Reshaping a minibinder for a Streptomyces PadR regulator

The starting design is a helical minibinder of 67 residues that rests its first and third helices against a PadR family transcriptional regulator from Streptomyces.

Target sequence: MAAPKSPKSPKLNLISLALLELLDEEDMHPYEMQQRLRDRGRDRLVKLTAGSLYHSVERLEKLGLITAVETNRQGRLPERTVYAITADGRAAFTDRLREMVATPDREYPAFPLALAFLHSLERDEAIERLTWRSTMLEAEIAAEEAVAGRLTEQGTEPLYFLDLTWQIAAHRSQLEWIQKTIQQLSTNSLTWPAPASARRAAAPGEDGDDR

Starting binder: MSYFNGKLTISELMAEAEKEAVKFFFSRVKRKFPDDKDELDEEAEEILSSDSPFDRMKAFVRSVFKR

The binder's helix 1 runs along the target helix that spans E128 to L151, and its first residues, I10 and S11, make backbone hydrogen bonds with target D39. At the other end, binder F25, V29 and F33 join V61, V64 and F65 of helix 3 around target W132. Salt bridges link binder E16 to target R150 and binder R28 to target E138.

Every structure here, and every gain, loss or tie, is a computational estimate and not a measurement. Each mutant is built on and compared with the parent sequence, meaning the best design so far.

1. F54K and F65Y change two helix 3 rings, the first lying against target E140 and A143, the second against target R129 and W132. The mutant ranks worse. K54 forms a salt bridge with target E140 and Y65 hydrogen bonds to target W132, but these polar links may not repay the loss of the ring at 54.

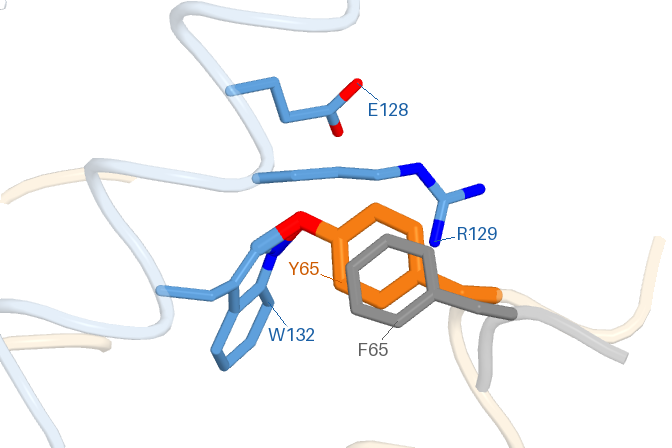
F65Y beside target E128, R129 and W132, with the old side chain gray, the new one orange and target residues blue. Only one of the repeated predictions is pictured each time, with dashes for its possible hydrogen bonds; the discussion ignores those that don't recur across predictions.

2. E16R, F25I, F33L and F54I replace the partner of target R150 and three phenylalanines, of which F25 and F33 touch target W132 and F54 touches target E140 and A143. The modelled interface deteriorates. R16 sits near the like charge of target R150, I25 loses target W132, and L33 and I54 make no lasting contact. Repulsion and lost packing probably both contribute.

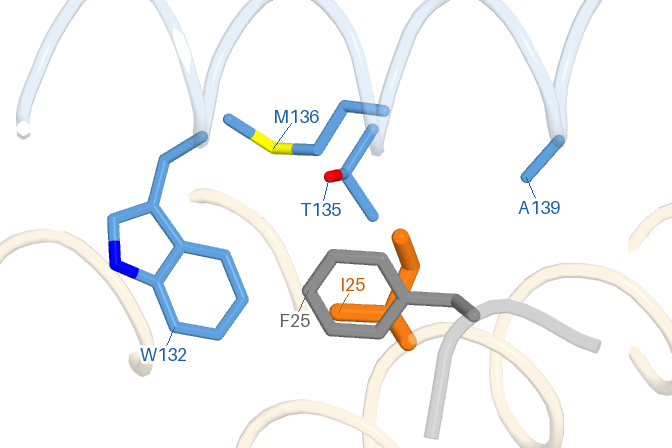
F25I with target W132, T135, M136 and A139.

3. L13S and E18V alter helix 1, where L13 rests on target V147, R150 and L151, and E18 only grazes target A143. This pair comes out behind in the prediction. S13 gains a backbone hydrogen bond with target R150 but gives up target L151, and binder I10 loses its bond to target D39. Serine is probably too small and polar for this patch.

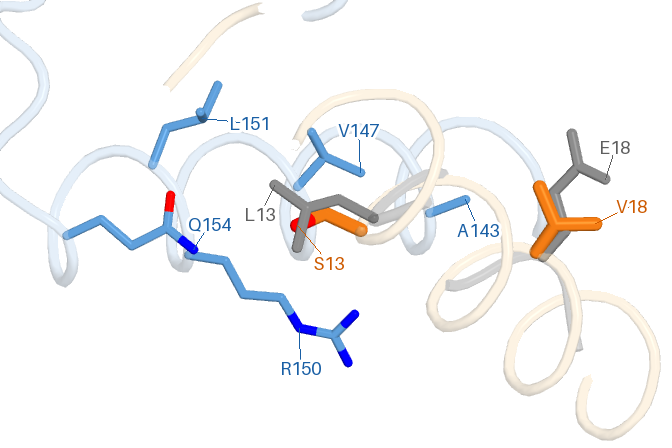
L13S and E18V with target A143, V147, R150, L151 and Q154.

4. L13S removes the same leucine, now alongside V61I at a helix 3 site touching target W132 and M136. The combination is predicted to be harmful. S13 hydrogen bonds to target R150, binder E16 loses its salt bridge, and I61 keeps only target M136. The shared serine is the natural suspect, though it is not tested alone.

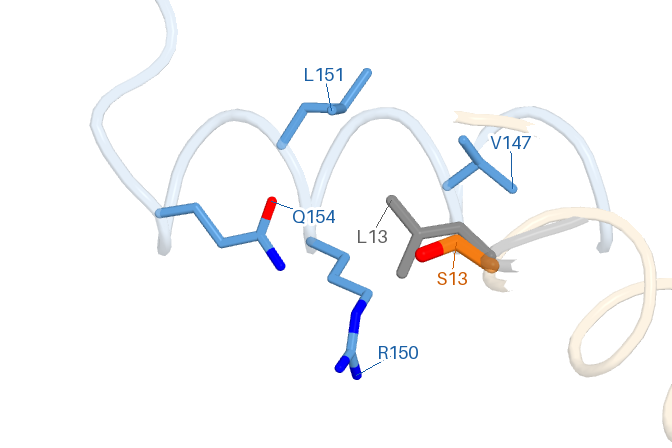
L13S near target V147, R150, L151 and Q154.

5. A21G removes a helix 1 methyl group facing target A139, and F33Y adds a hydroxyl to the loop ring beside target W132. The modelled interface improves, and both substitutions enter the parent sequence. Y33 keeps its ring contact and hydrogen bonds to target E128, while G21 just brushes target A139. The new bond may help, or glycine may ease a tight fit between the helices.

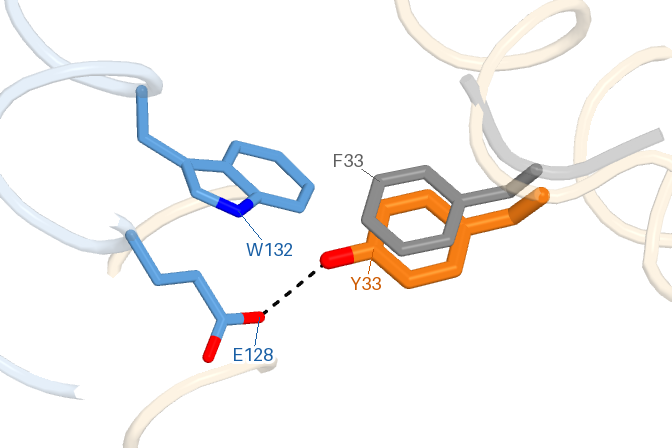
F33Y with target E128 and W132.

6. E16R reverses the charge facing target R150, and M57E replaces a helix 3 methionine lying against target M136. The mutant ranks far worse. The prediction cannot place it reliably, so its contacts are unknown. Plausibly, one substitution turns attraction into repulsion while the other pushes a charge against a greasy surface.

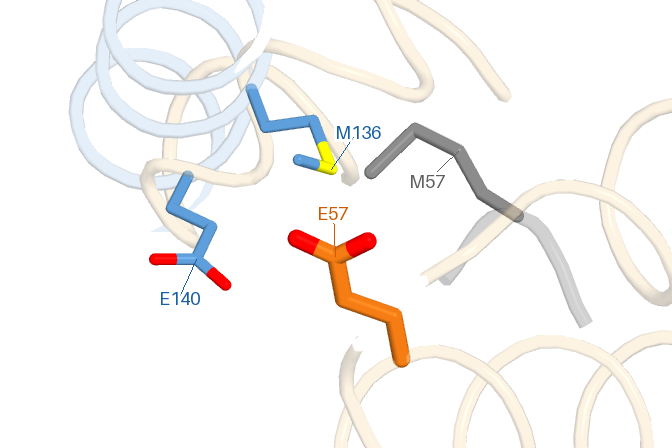
M57E, overlaid on the parent's pose, with target M136 and E140.

7. A17F enlarges a helix 1 residue facing target A143, while F65D swaps the ring on target R129 and W132 for an acid. Together they are predicted to diminish binding. F17 spreads over target A143, A146, V147 and R150, and D65 pairs with target R129, but binder positions 33 and 65 both lose their packing with target W132. The added contacts apparently cannot make up for that.

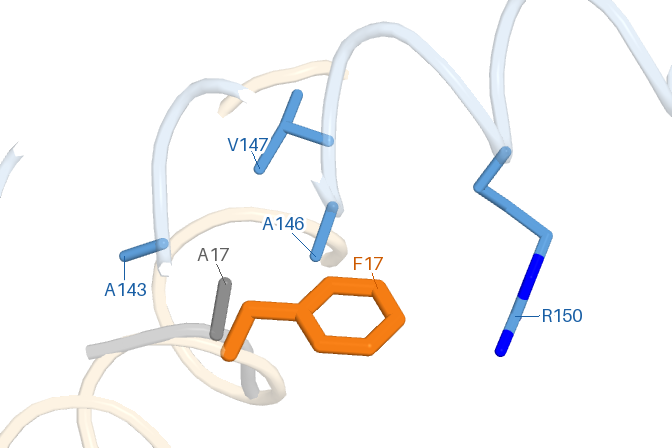
A17F with target A143, A146, V147 and R150.

8. G21E and K32T change helix 1 residues that only skim target A139 and T131, respectively. The modelled interface deteriorates sharply. E21 presses against target A139, E140 and A143, placing acid beside acid, and binder F54 loses those same partners. T32 has no stable contact. Crowding and repulsion at 21 are the likeliest explanation.

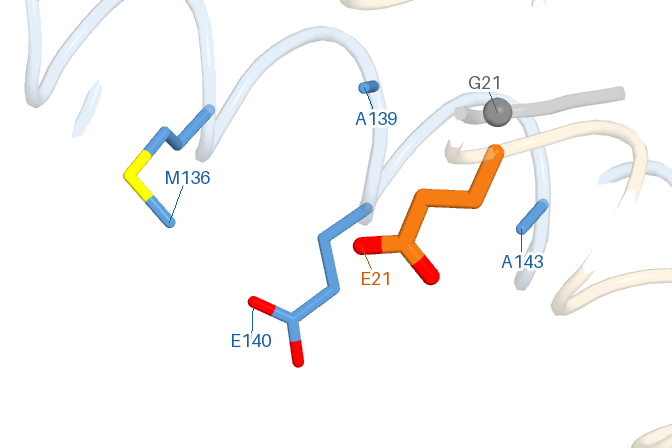
G21E with target M136, A139, E140 and A143.

9. S11A, Y33F, K58Y and F65L come together. In the parent sequence, S11 bonds to target D39, Y33 to target E128 and K58 to target E140, while F65 covers target R129 and W132. The set is predicted to be harmless, with no gain, so the parent sequence stays. A11 keeps the backbone bond, Y58 hydrogen bonds to target E140, and F33 and L65 both hold target W132. The bond to target E128 disappears, suggesting that it is dispensable.

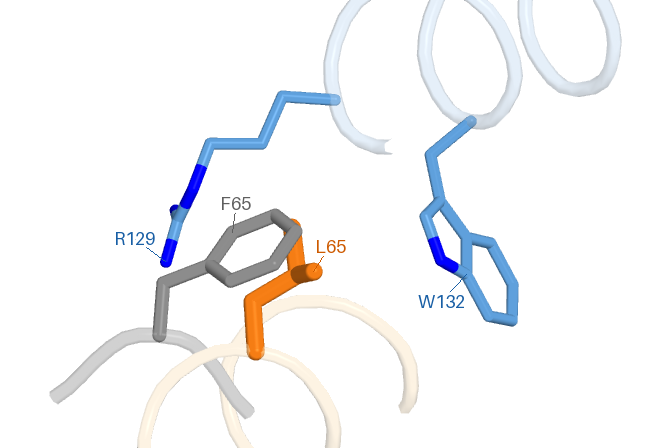
F65L with target R129 and W132.

10. I10L, E18D, G21A and F65L are next. I10 bonds to target D39 and touches target R40 and L151, E18 now pairs with target R44, G21 skims target A139, and F65 covers target R129 and W132. The mutant ranks worse. L10 loses the backbone bond and D18 the salt bridge, while A21 meets target A139 and A143. L65 behaves as in the previous mutant, so the cost probably lies in helix 1.

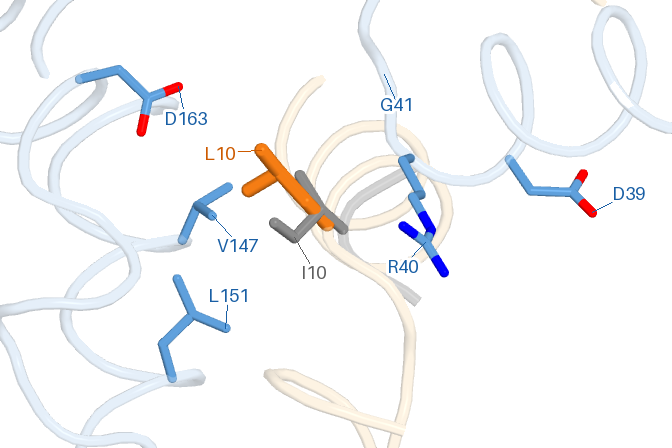
I10L with target D39, R40, G41, V147, L151 and D163.

11. M14E, F25W, F54Y and K58H span both contact helices. M14 lies on target R44 and V147, F25 on target W132, T135 and M136, and F54 and K58 meet target E140. This mutant falls far behind in the prediction, with no dependable placement. An acid beside target V147 or an oversized ring at 25 could be responsible, but there are no contacts to judge by.

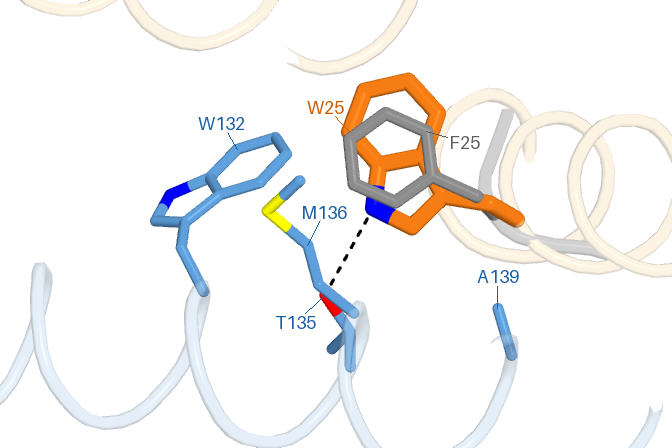
F25W with target W132, T135, M136 and A139.

12. E16R and F25D replace the acid paired with target R150 and the ring seated on target W132, T135 and M136. They are predicted to diminish binding greatly, and no trustworthy bound arrangement emerges. Burying aspartate at a hydrophobic site is likely to be costly, on top of the charge reversal at 16.

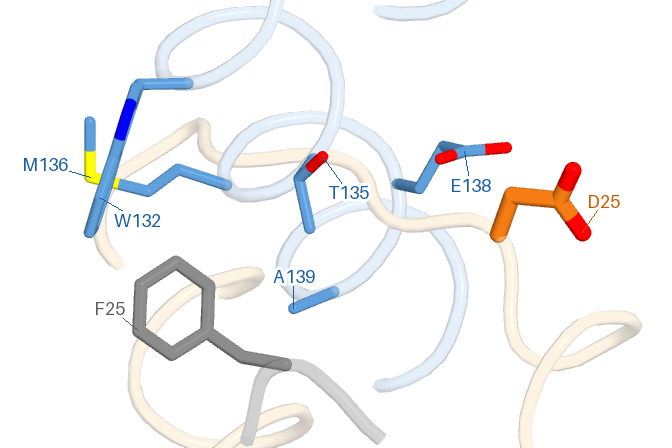
F25D, overlaid on the parent's pose, with target W132, T135, M136, E138 and A139.

13. I10M, S11A, L13I and F54M alter the two residues bonded to target D39, the leucine on target V147, R150 and L151, and the ring on target A139, E140 and A143. The mutant ranks about level and is not carried forward. M10, A11 and I13 preserve their predecessors' contacts, while M54 retains only target E140. These sites seem to accept some nonpolar alternatives.

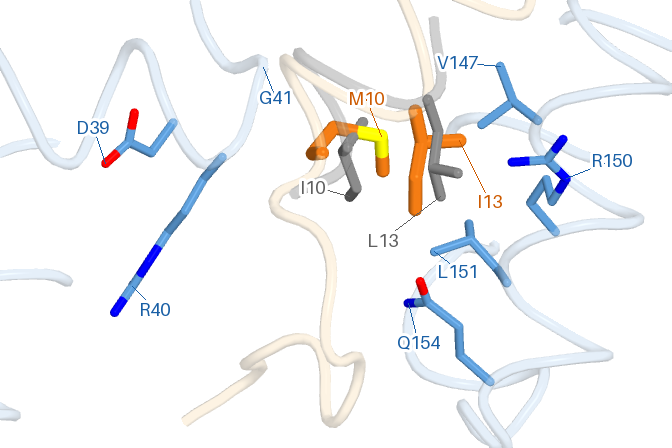
I10M and L13I with target D39, R40, G41, V147, R150, L151 and Q154.

14. L13E and E18Y replace the leucine on target V147, R150 and L151 and the salt bridge partner of target R44. The modelled interface deteriorates. E13 hydrogen bonds to target R150 and Q154 but leaves both hydrophobic partners, and binder E16 loses its salt bridge. Y18 hydrogen bonds to target R44. As with serine, polar bonds at 13 appear a poor exchange for nonpolar packing.

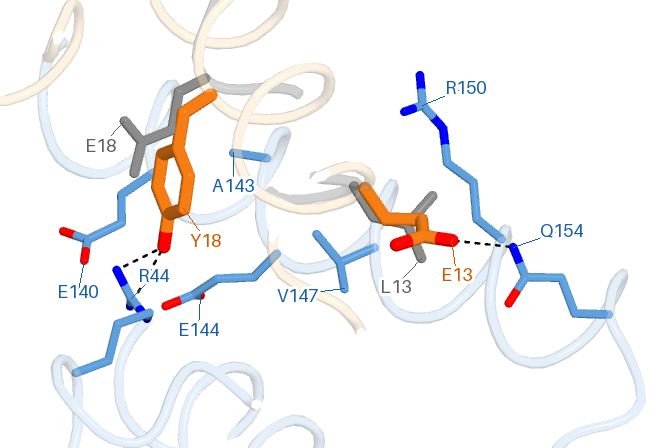
L13E and E18Y with target R44, E140, A143, E144, V147, R150 and Q154.

15. M14Y and K32R sit toward opposite ends of helix 1, where M14 touches target R44 and V147 and K32 hardly reaches target T131. The pair comes out ahead in the prediction and joins the parent sequence. Y14 keeps both partners, and R32 settles against target T131 and hydrogen bonds to target T135. The broad ring or arginine's longer reach could explain the gain, which comes although binder Y33 loses its bond to target E128.

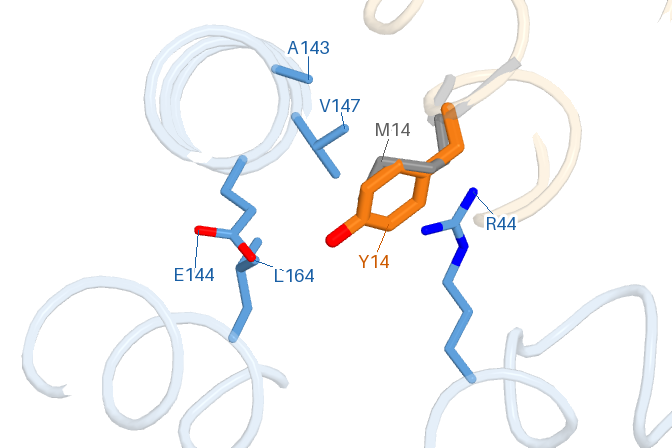
M14Y with target R44, A143, E144, V147 and L164.

16. G6S, I10A, E18V and Y33E change a loop glycine with no regular partner, the isoleucine on target R40, G41 and L151, the acid paired with target R44, and a ring on target W132. They are predicted to be harmful. A10 keeps its backbone bond but loses target G41 and L151, V18 cannot form the salt bridge, and E33 leaves the tryptophan. Any of these losses could matter.

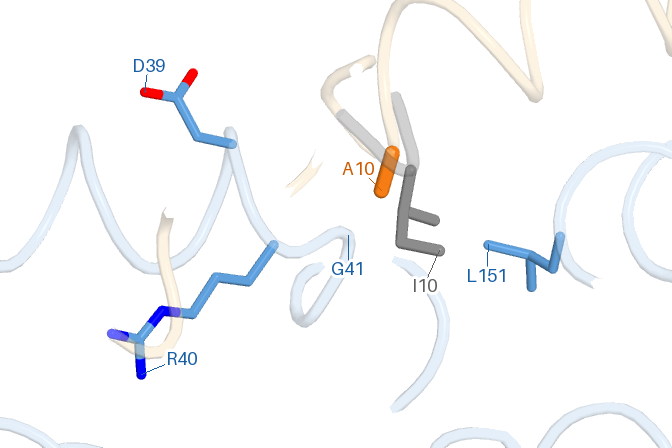
I10A with target D39, R40, G41 and L151.

17. M1G, F4V, A17G and F65L all shrink side chains. M1 and F4 have little or no target contact in the parent sequence, A17 faces target A143, and F65 covers target R129 and W132. The set is predicted to boost binding and is kept. G1 and V4 stay off the target, G17 brushes it, and binder F24 gains target A142. L65 adds target E128 and a backbone hydrogen bond to target R129. Since F65L also appears in a tie and a loss, a closer fit at G17 is a tempting but unproven explanation.

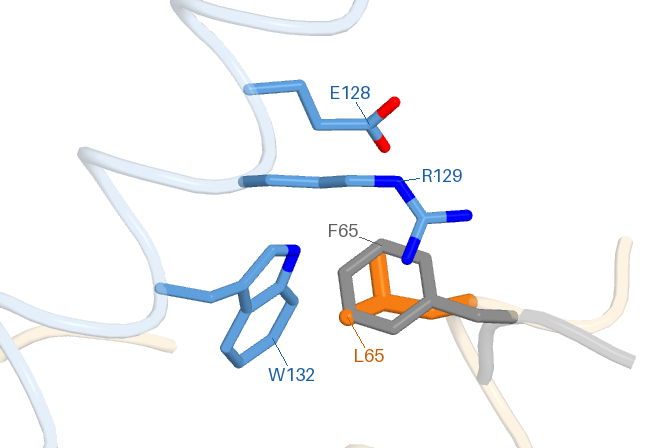
F65L with target E128, R129 and W132.

That last mutant is the best design overall. It carries M1G, F4V, M14Y, A17G, A21G, K32R, F33Y and F65L, ranks far better than the start, and has a confidently predicted interface.

Final binder: GSYVNGKLTISELYAEGEKEGVKFFFSRVKRRYPDDKDELDEEAEEILSSDSPFDRMKAFVRSVLKR

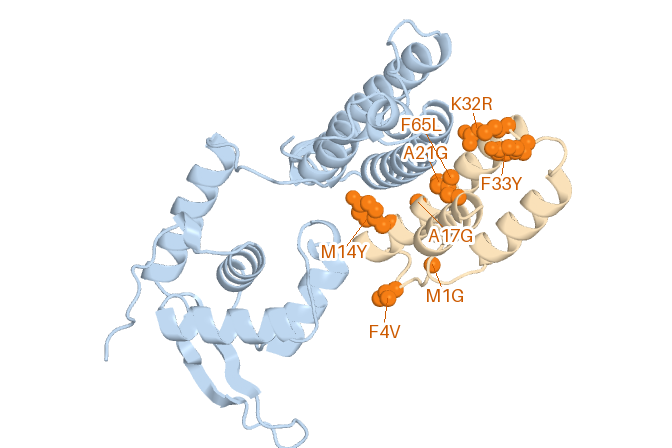
The final complex, with the target pale blue, the binder pale orange and side chains that differ from the start as orange spheres.

What does this target want from a binder? Substitutions always come in groups here, so preferences at single positions are inferences. The predictions favor a hydrophobic cluster around target W132 and M136: phenylalanine at binder position 25, an aromatic ring at 33, leucine or phenylalanine at 65, and support from V29, M57, V61 and V64. At the other end, they favor backbone bonds from binder positions 10 and 11 to target D39, with isoleucine or methionine at 10, leucine or isoleucine at 13, and tyrosine at 14 covering the patch around target V147 and L151.

Between these ends, the predictions favor glycine at binder positions 17 and 21, opposite the target's alanines, with phenylalanine or methionine at 54. Complementary polar groups complete the surface: binder E16 for target R150, binder R28 for target E138, and binder R32 for target T135. Binder E18 also seems worth keeping, since every mutant that replaces it ranks worse. The things to avoid in the binder are arginine at 16, polar residues at 13, bulk at 17 or 21, and acids at 25, 33, 57 or 65. In these models, a new hydrogen bond or salt bridge seldom repays lost hydrophobic packing.